# A nanobody against a Paenibacillus carbohydrate-binding protein

The target, a carbohydrate-binding protein from Paenibacillus or one domain of it: MTLSGTYAGKITSPFNGVALYANNDAASFNQYYAFGTHNFSVRGASNNSSTARVDLLIGGVNAGSFYFTGTTPTVQTLTNVAHATGNQEVKLVVTTDNGSWDAYVDYIEWSQ

The starting nanobody: QVQLQESGGGLVQAGGSLRLSCAASGNIYRLFSAGWYRQAPGKERELVAGIGSLGSANYADSVKGRFTISRDNAKNTVYLQMNSLKPEDTAVYYCAVTVSEDSGFLFGKEYWGQGTQVTVSS

Predicted structure:
């Protein structure tokens, strides 16, 4: 796993995971996919009472966004996401567009 | 490293039952998702059943109502109960799991078993 952006960092509260603050903070890894469609689930939270958005990029292509409202952790799911097969970069990124976009991310997983 | 031990395959008559097991061992912090896949001769590998970290299961249409996937988190083991077996269920069955090896990782690494042969005679 690679952390990028000025403020991205590991955290131990509210869970063992990462914080992604505004300004394109991201967490990424490389994954081989034999199949090109998956459900993607992310557990996370906002760091405040507003809604944080975390974008999913697969091979540099935006595959959708996860939204976390408030500080109570939840699991959010994108279903039937089409994406490229083979070795792909999987990236969770927070982008700034004014507002409370700071997110805490516990994990990402996928299933068919 | 994580190792998968598959067991429970074999020869069975049509209408019979088998229970496949997939035990994951090694450096495991969290077992995320698991699945059973199969590949018959001349066919592509297909998902048979999957189970997520939150316990939700999904099944291929061809096995719904006959197969049940389950997991025992204390043993890091995934099961496939196969009932009412048909000759068309004959294939090599593969276990796949996603596992995190450290609390600092957001994602599970995918591991595959070696496969176990299931043969259903008519």
């Amino acid at each position: 796993m690679t952390l990028s952006g000025t403020y991205a960092g590991k955290i131990t509260s509210p869970f063992n995971g990462v914080a992604l603050y505004a300004n394109n903070d991201a967490a990424s890894f490389n994954q081989y996919y034999a199949f090109g469609t998956h459900n993607f689930s992310v557990r996370g939270a906002s760091n405040n009472s507003s809604t944080a958005r975390v974008d999913l990029l697969i091979g540099g292509v935006n595959a959708g966004s996860f939204y976390f409202t408030g500080t109570t952790p939840t699991v959010q799911t994108l279903t039937n996401v089409a994406h490229a097969t083979g070795n792909q970069e999987v990236k969770l990124v927070v982008t700034t567009d004014n507002g409370s976009w700071d997110a805490y991310v516990d994990y990402i997983e996928w299933s068919q | 490293q994580v190792q998968l031990q598959e067991s429970g395959g074999g020869l069975v008559q049509a209408g019979g039952s088998l229970r496949l097991s997939c035990a994951a061992s090694g450096n495991i912090y969290r077992l995320f998702s698991a699945g059973w896949y199969r590949q018959a001769p001349g066919k592509e590998r297909e998902l048979v059943a999957g189970i997520g970290s939150l316990g939700s299961a999904n099944y291929a249409d061809s096995v719904k109502g006959r197969f049940t996937i389950s997991r025992d988190n204390a043993k890091n083991t995934v099961y496939l109960q196969m009932n009412s077996l048909k000759p068309e269920d004959t294939a090599v069955y593969y276990c796949a799991v996603t596992v995190s090896e450290d609390s600092g990782f957001l994602f599970g690494k995918e591991y595959w078993g070696q496969g176990t042969q299931v043969t259903v005679s008519s």

The site centres on the target's strand from Val105 to Ser111, with neighbouring residues such as Met1, Asn16 and Phe29. All structures and binding effects here are computed by a prediction model, not measured in a laboratory.

Numbering is sequential along each chain. Every replacement is in the nanobody, whose binding loops are CDR1, CDR2 and CDR3. Each variant is built from and compared with the baseline, the best design so far.

## CDR3 and its surroundings

Which way do Ser33→Asn, Thr98→Val and Phe107→Met together shift affinity? Downward, the model predicts. In the baseline, Ser33 in CDR1 hydrogen-bonds to the backbone of target Trp110. In CDR3, Phe107 rests on target Met1 and Phe29, while Thr98 has no lasting contact. The variant cannot be placed confidently, and no single replacement can be blamed.

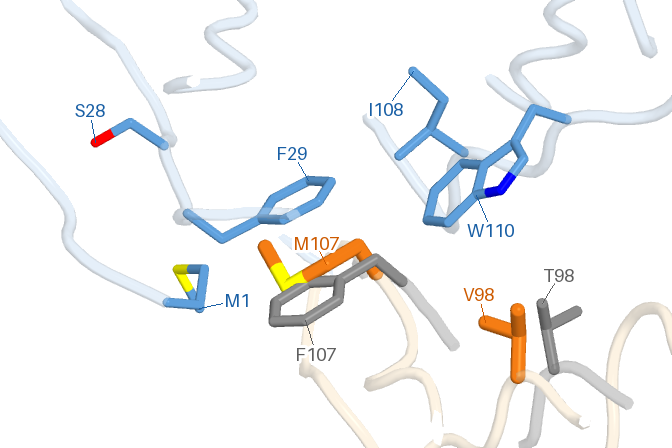
Phe107→Met and Thr98→Val near target Met1, Phe29 and Trp110, with old side chains gray, new ones orange and target residues blue. Each close-up shows one of several predicted models, with close polar atoms joined by dashes; the text follows the consensus of the predictions, so the two can differ.

How does a variant with Thr98→Asn, Ser103→Asp and Gly108→Leu, all in CDR3, rank against the baseline? Below it in predicted binding. Ser103 lies against target Asn16, and Gly108 grazes target Gln31 and Trp110. No reliable pose emerges. The added charge or bulk may suit the loop poorly, but their effects are not separated.

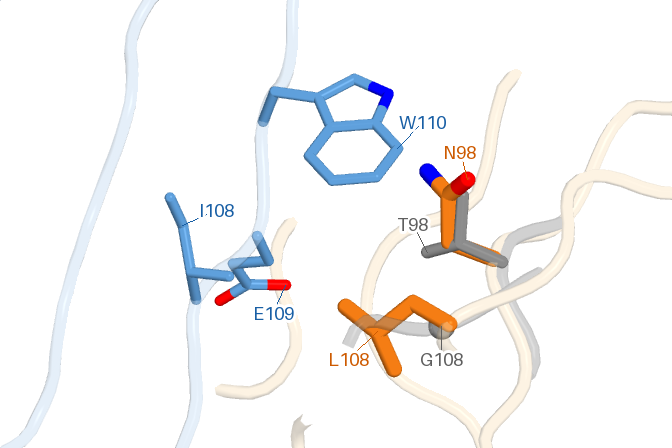
Gly108→Leu and Thr98→Asn, overlaid on the baseline pose, near target Ile108, Glu109 and Trp110.

What does Ser103→His alone do to binding strength? Predicted strength decreases. A ring replaces the small side chain beside target Asn16, and the binder's placement becomes uncertain. This spot may favor a small, neutral residue.

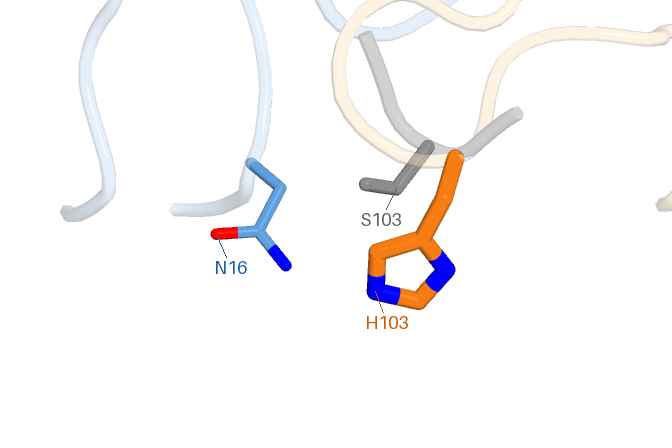
Ser103→His beside target Asn16.

## CDR2 and the middle of CDR3

Is the Leu54→Thr variant a weaker or stronger partner? Apparently neither, by prediction. Leu54 in CDR2 only brushes target Val75, and threonine makes no consistent contact. So marginal a contact probably contributes little, and the baseline stays.

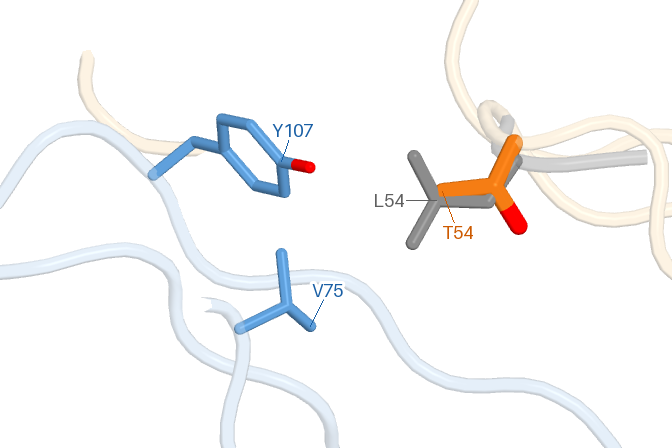
Leu54→Thr near target Val75 and Tyr107.

Where does affinity go with Ser53→Tyr, Ser103→Thr and Leu106→His? It is predicted to drop. Ser53 in CDR2 hydrogen-bonds to target Glu109, and Ser103 meets target Asn16. Leu106 sits against target Met1, Gly17, Val18 and Val105, pairing its backbone with that of target Ile108. All three side chains grow, and crowding could explain why no dependable pose results.

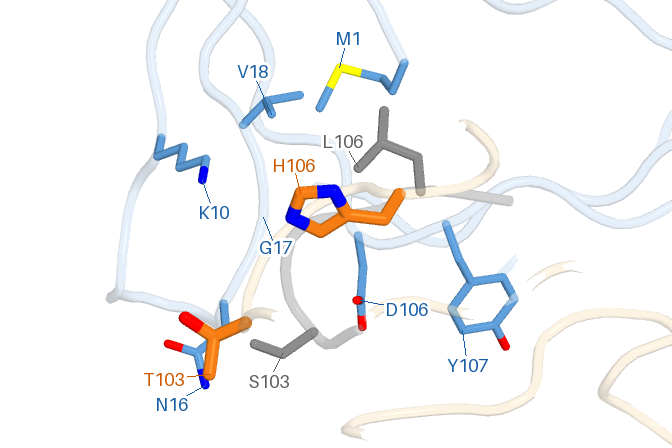
Leu106→His and Ser103→Thr near target Met1, Asn16, Val18 and Asp106.

Where does Leu106→Asn rank? About level with the baseline in predicted binding, so it is not kept. Asparagine gives up leucine's hydrophobic packing but retains the backbone bond to target Ile108, adds another to target Asp106 and leans on target Tyr107. Elsewhere, binder Tyr37, Thr98 and Phe105 gain packing while Ser103 leaves target Asn16. These gains may offset the losses.

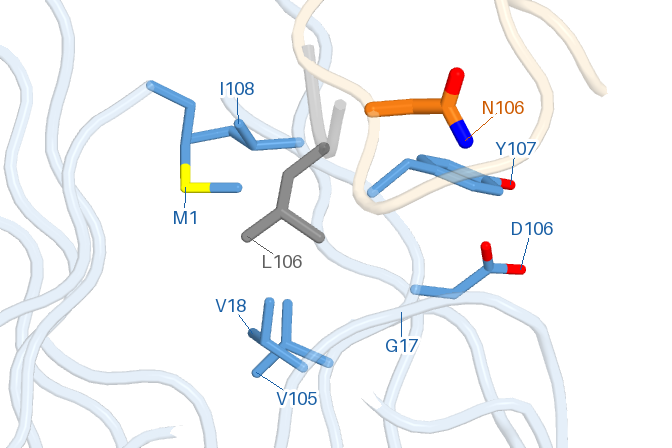
Leu106→Asn among target Met1, Val18, Asp106, Tyr107 and Ile108.

## CDR1 along the target strand

How does Phe32→Asn affect binding strength? The computed strength falls. Phe32 in CDR1 lies across target Tyr107 and Glu109, and with asparagine the model finds no convincing arrangement. In this baseline, the broad ring seems to supply packing that a small amide cannot.

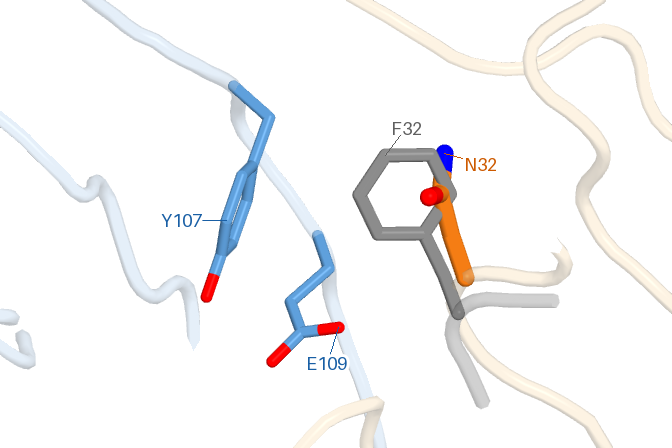
Phe32→Asn beside target Tyr107 and Glu109.

Does Arg30→Trp make a weaker or stronger partner? Weaker, the prediction suggests. Arg30 in CDR1 forms a salt bridge with target Asp106 and rests against target Tyr107. Tryptophan offers packing surface but no positive charge, and the pose becomes unreliable, plausibly because the salt bridge helps position the loop.

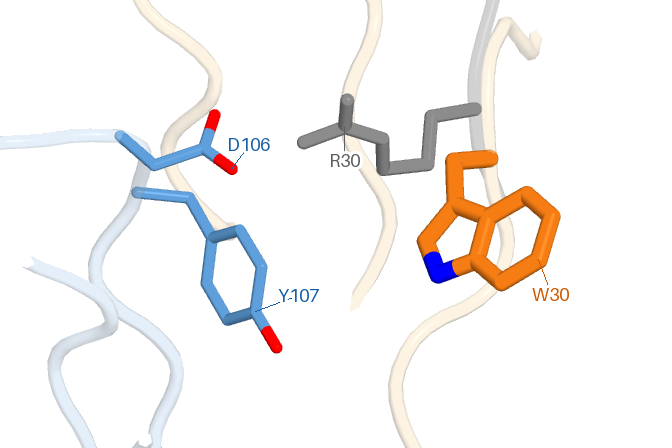
Arg30→Trp beside target Asp106 and Tyr107.

In which direction do Arg30→Tyr, Ser53→Tyr and Gly108→Met move affinity? Downward, as modelled. The variant removes the charge facing target Asp106, puts a ring where serine bonds to target Glu109, and enlarges a CDR3 glycine. It has no well-defined pose. The lost charge fits the previous result, though any of the three could contribute.

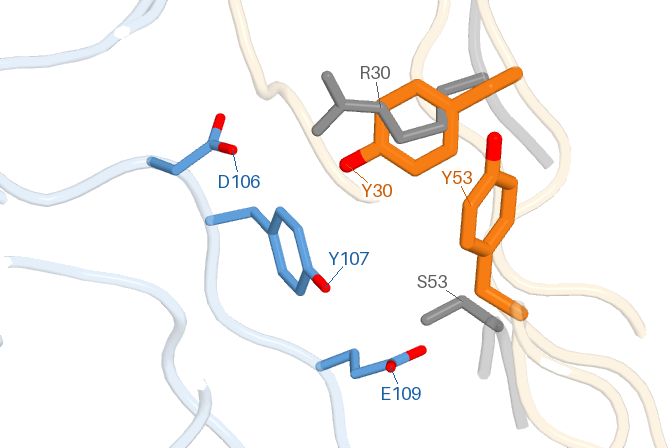
Ser53→Tyr and Arg30→Tyr, overlaid on the baseline pose, near target Asp106, Tyr107 and Glu109.

How do Arg30→Tyr, Phe32→Met and Gly108→Leu fare against the baseline? Their predicted binding ranks below it. Both CDR1 side chains that rest on target Tyr107 change, the salt bridge to target Asp106 is no longer possible, and a flexible glycine gains bulk. The model cannot settle on a placement, and the causes remain entangled.

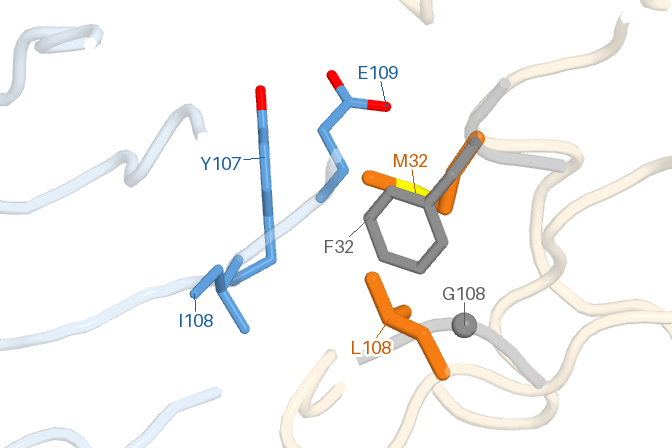
Gly108→Leu and Phe32→Met, overlaid on the baseline pose, near target Tyr107, Ile108 and Glu109.

What is the impact of Phe32→Val? Binding strength is expected to decrease. Valine is hydrophobic but probably too short to cover target Tyr107 and Glu109 as the ring does, and no trustworthy pose appears. Hydrophobicity alone does not seem sufficient here.

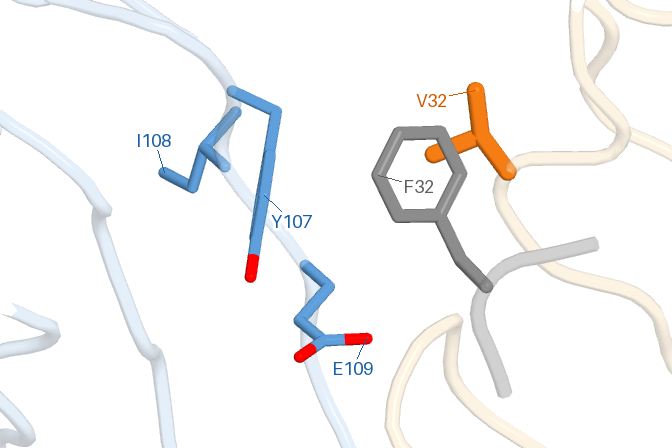
Phe32→Val near target Tyr107, Ile108 and Glu109.

## The patch around target Met1 and the flanking loops

Is the Leu106→Val variant a weaker or stronger partner? Stronger, according to the model, and it becomes the baseline. Valine keeps leucine's packing on target Met1, Gly17, Val18 and Val105 and the backbone bond to target Ile108, and also touches target Asp106. Binder Ser33 and Ser53 gain contacts with target Glu109 as Phe32 leaves it, and Phe105 reaches target Lys10. A compact, β-branched residue favors an extended backbone, which may help it lie beside the target strand.

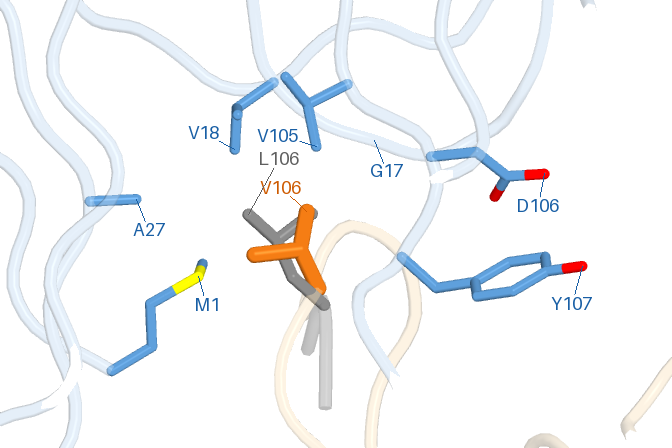
Leu106→Val among target Met1, Gly17, Val18, Val105 and Asp106.

Which way does Phe107→Leu shift affinity? Sharply downward, in the prediction. In this baseline, the ring of Phe107 nestles among target Met1, Ala27, Ser28, Phe29, Val90 and Ile108. Leucine leaves the binder without a secure placement, perhaps because it fills that largely hydrophobic hollow less well.

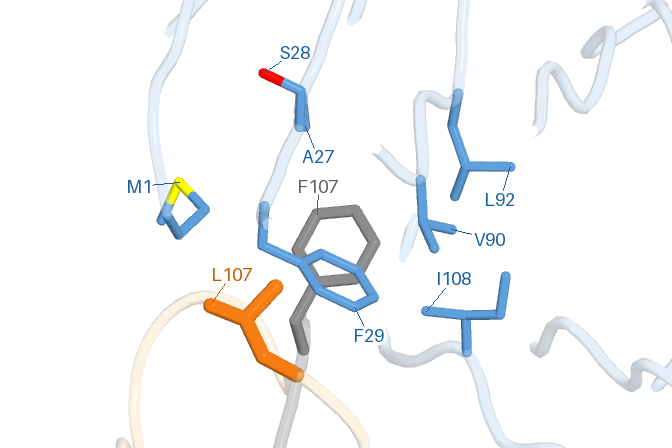
Phe107→Leu among target Met1, Ala27, Phe29, Val90 and Ile108.

How does a variant with Tyr29→Lys, Ser33→His and Leu54→Phe rank? Far below the baseline in predicted binding. Tyr29 in CDR1 hydrogen-bonds to target Asn16, Ser33 fits against target Glu109, and Leu54 skims target Val75 and Tyr107. No firm pose is found. A lost hydrogen bond or crowding by the new rings could each be responsible.

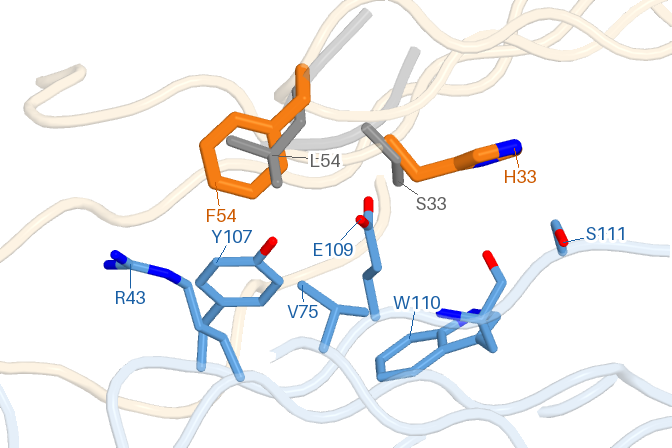
Ser33→His and Leu54→Phe near target Val75, Tyr107, Glu109 and Trp110.

## Backbone contacts around target Ile108

What do Phe32→Asn, Phe107→Leu and Lys109→Arg together do to binding strength? Predicted strength increases greatly, and this variant becomes the baseline. The pose shifts. Asn32 keeps the contact with target Tyr107 and adds a hydrogen bond to the backbone of target Ile108. Leu107 leaves the hollow, lies on target Met1 and Tyr107, and pairs its backbone with target Ile108. Binder Val106 loses target Met1 and Gly17, while framework Tyr37 and Arg45 gain packing on target Gln112 and Phe35.

Arg109 in CDR3 only grazes target Gln31 and Trp110, where lysine grazed target Phe29, so its contacts explain little. Phe32→Asn and Phe107→Leu each lowered predicted binding alone, and Lys109→Arg is untested alone. The gain belongs to the combination, probably through a different seating along the strand.

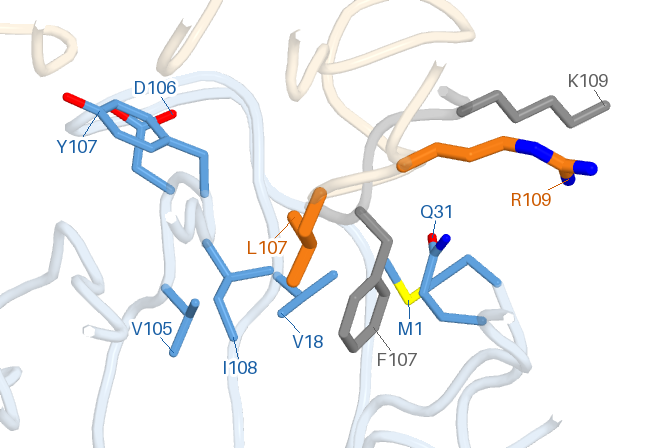
Phe107→Leu and Lys109→Arg near target Met1, Gln31, Tyr107 and Ile108.

Do Asn32→His, Ser33→Thr and Leu107→Phe make a weaker or stronger partner? Much weaker, the model indicates. The pose shifts again, and Phe107 returns to the hollow by target Phe29. Neither it nor His32 bonds to the backbone of target Ile108, although His32 bonds to target Glu109. Thr33 still touches that glutamate but lacks serine's hydrogen bonds to it and to target Trp110. Filling the hollow apparently does not make up for the lost bonds along the strand.

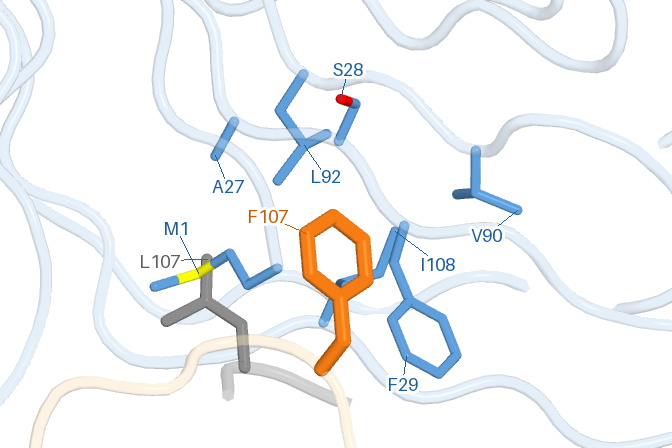
Leu107→Phe among target Met1, Ala27, Phe29, Val90 and Ile108.

Where does affinity go with Gly104→His, Phe105→Leu and Leu107→Ile, all in CDR3? It is predicted to drop steeply. Gly104 lightly touches target Asn16, Gly17 and Asp106, Phe105 rests on target Lys10, and Leu107 pairs with target Ile108. The variant cannot be positioned with confidence. Lost flexibility, a lost ring or altered branching might each disturb the loop.

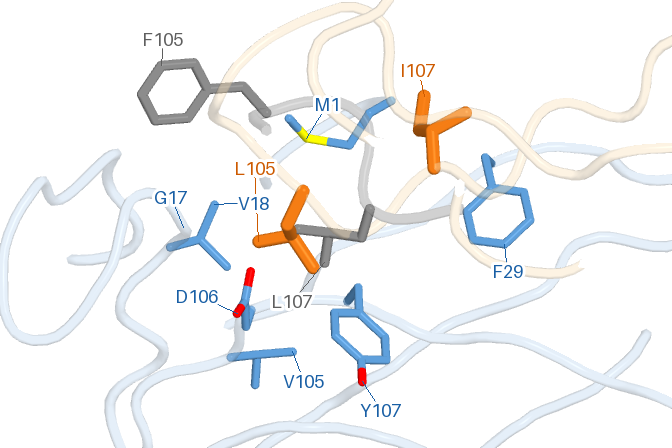
Leu107→Ile and Phe105→Leu near target Met1, Gly17, Val18 and Tyr107.

## What this target wants

The best design carries Phe32→Asn, Leu106→Val, Phe107→Leu and Lys109→Arg. Its predicted binding is far better than the start's, and its modelled interface is moderately confident.

Its sequence: QVQLQESGGGLVQAGGSLRLSCAASGNIYRLNSAGWYRQAPGKERELVAGIGSLGSANYADSVKGRFTISRDNAKNTVYLQMNSLKPEDTAVYYCAVTVSEDSGFVLGREYWGQGTQVTVSS

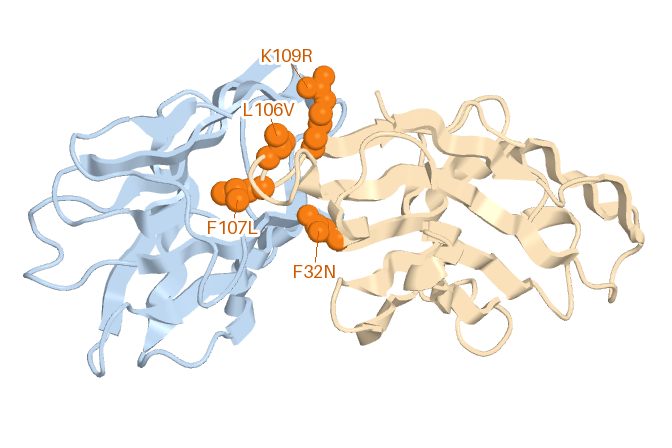
The final complex, with the target pale blue, the binder pale orange and the side chains that differ from the start as orange spheres.

The predictions favor a binder that hydrogen-bonds along the target strand from Asp106 to Trp110. That means a positive Arg30 opposite target Asp106, and small hydroxyl side chains at binder positions 33 and 53 around target Glu109. Asn32 and Leu107 both bond to the backbone of target Ile108, but are favored only as a set with Arg109, in a design already carrying Val106. In the earlier pose, positions 32 and 107 prefer phenylalanine.

Around this core, binder Tyr29 and a small Ser103 meet target Asn16, Phe105 covers target Lys10, and Thr98 and Glu110 contact target Trp110. Framework residues rest on target Phe35 and Gln112. The peripheral position 54 tolerates threonine in the starting design.

The predictions argue against aromatic replacements for Arg30 and against histidine at position 103. Bulkier residues at binder positions 33, 53, 104 and 108 also look risky, though they appear only in combinations. Above all, they disfavor giving up hydrogen bonds along the strand in exchange for more hydrophobic packing.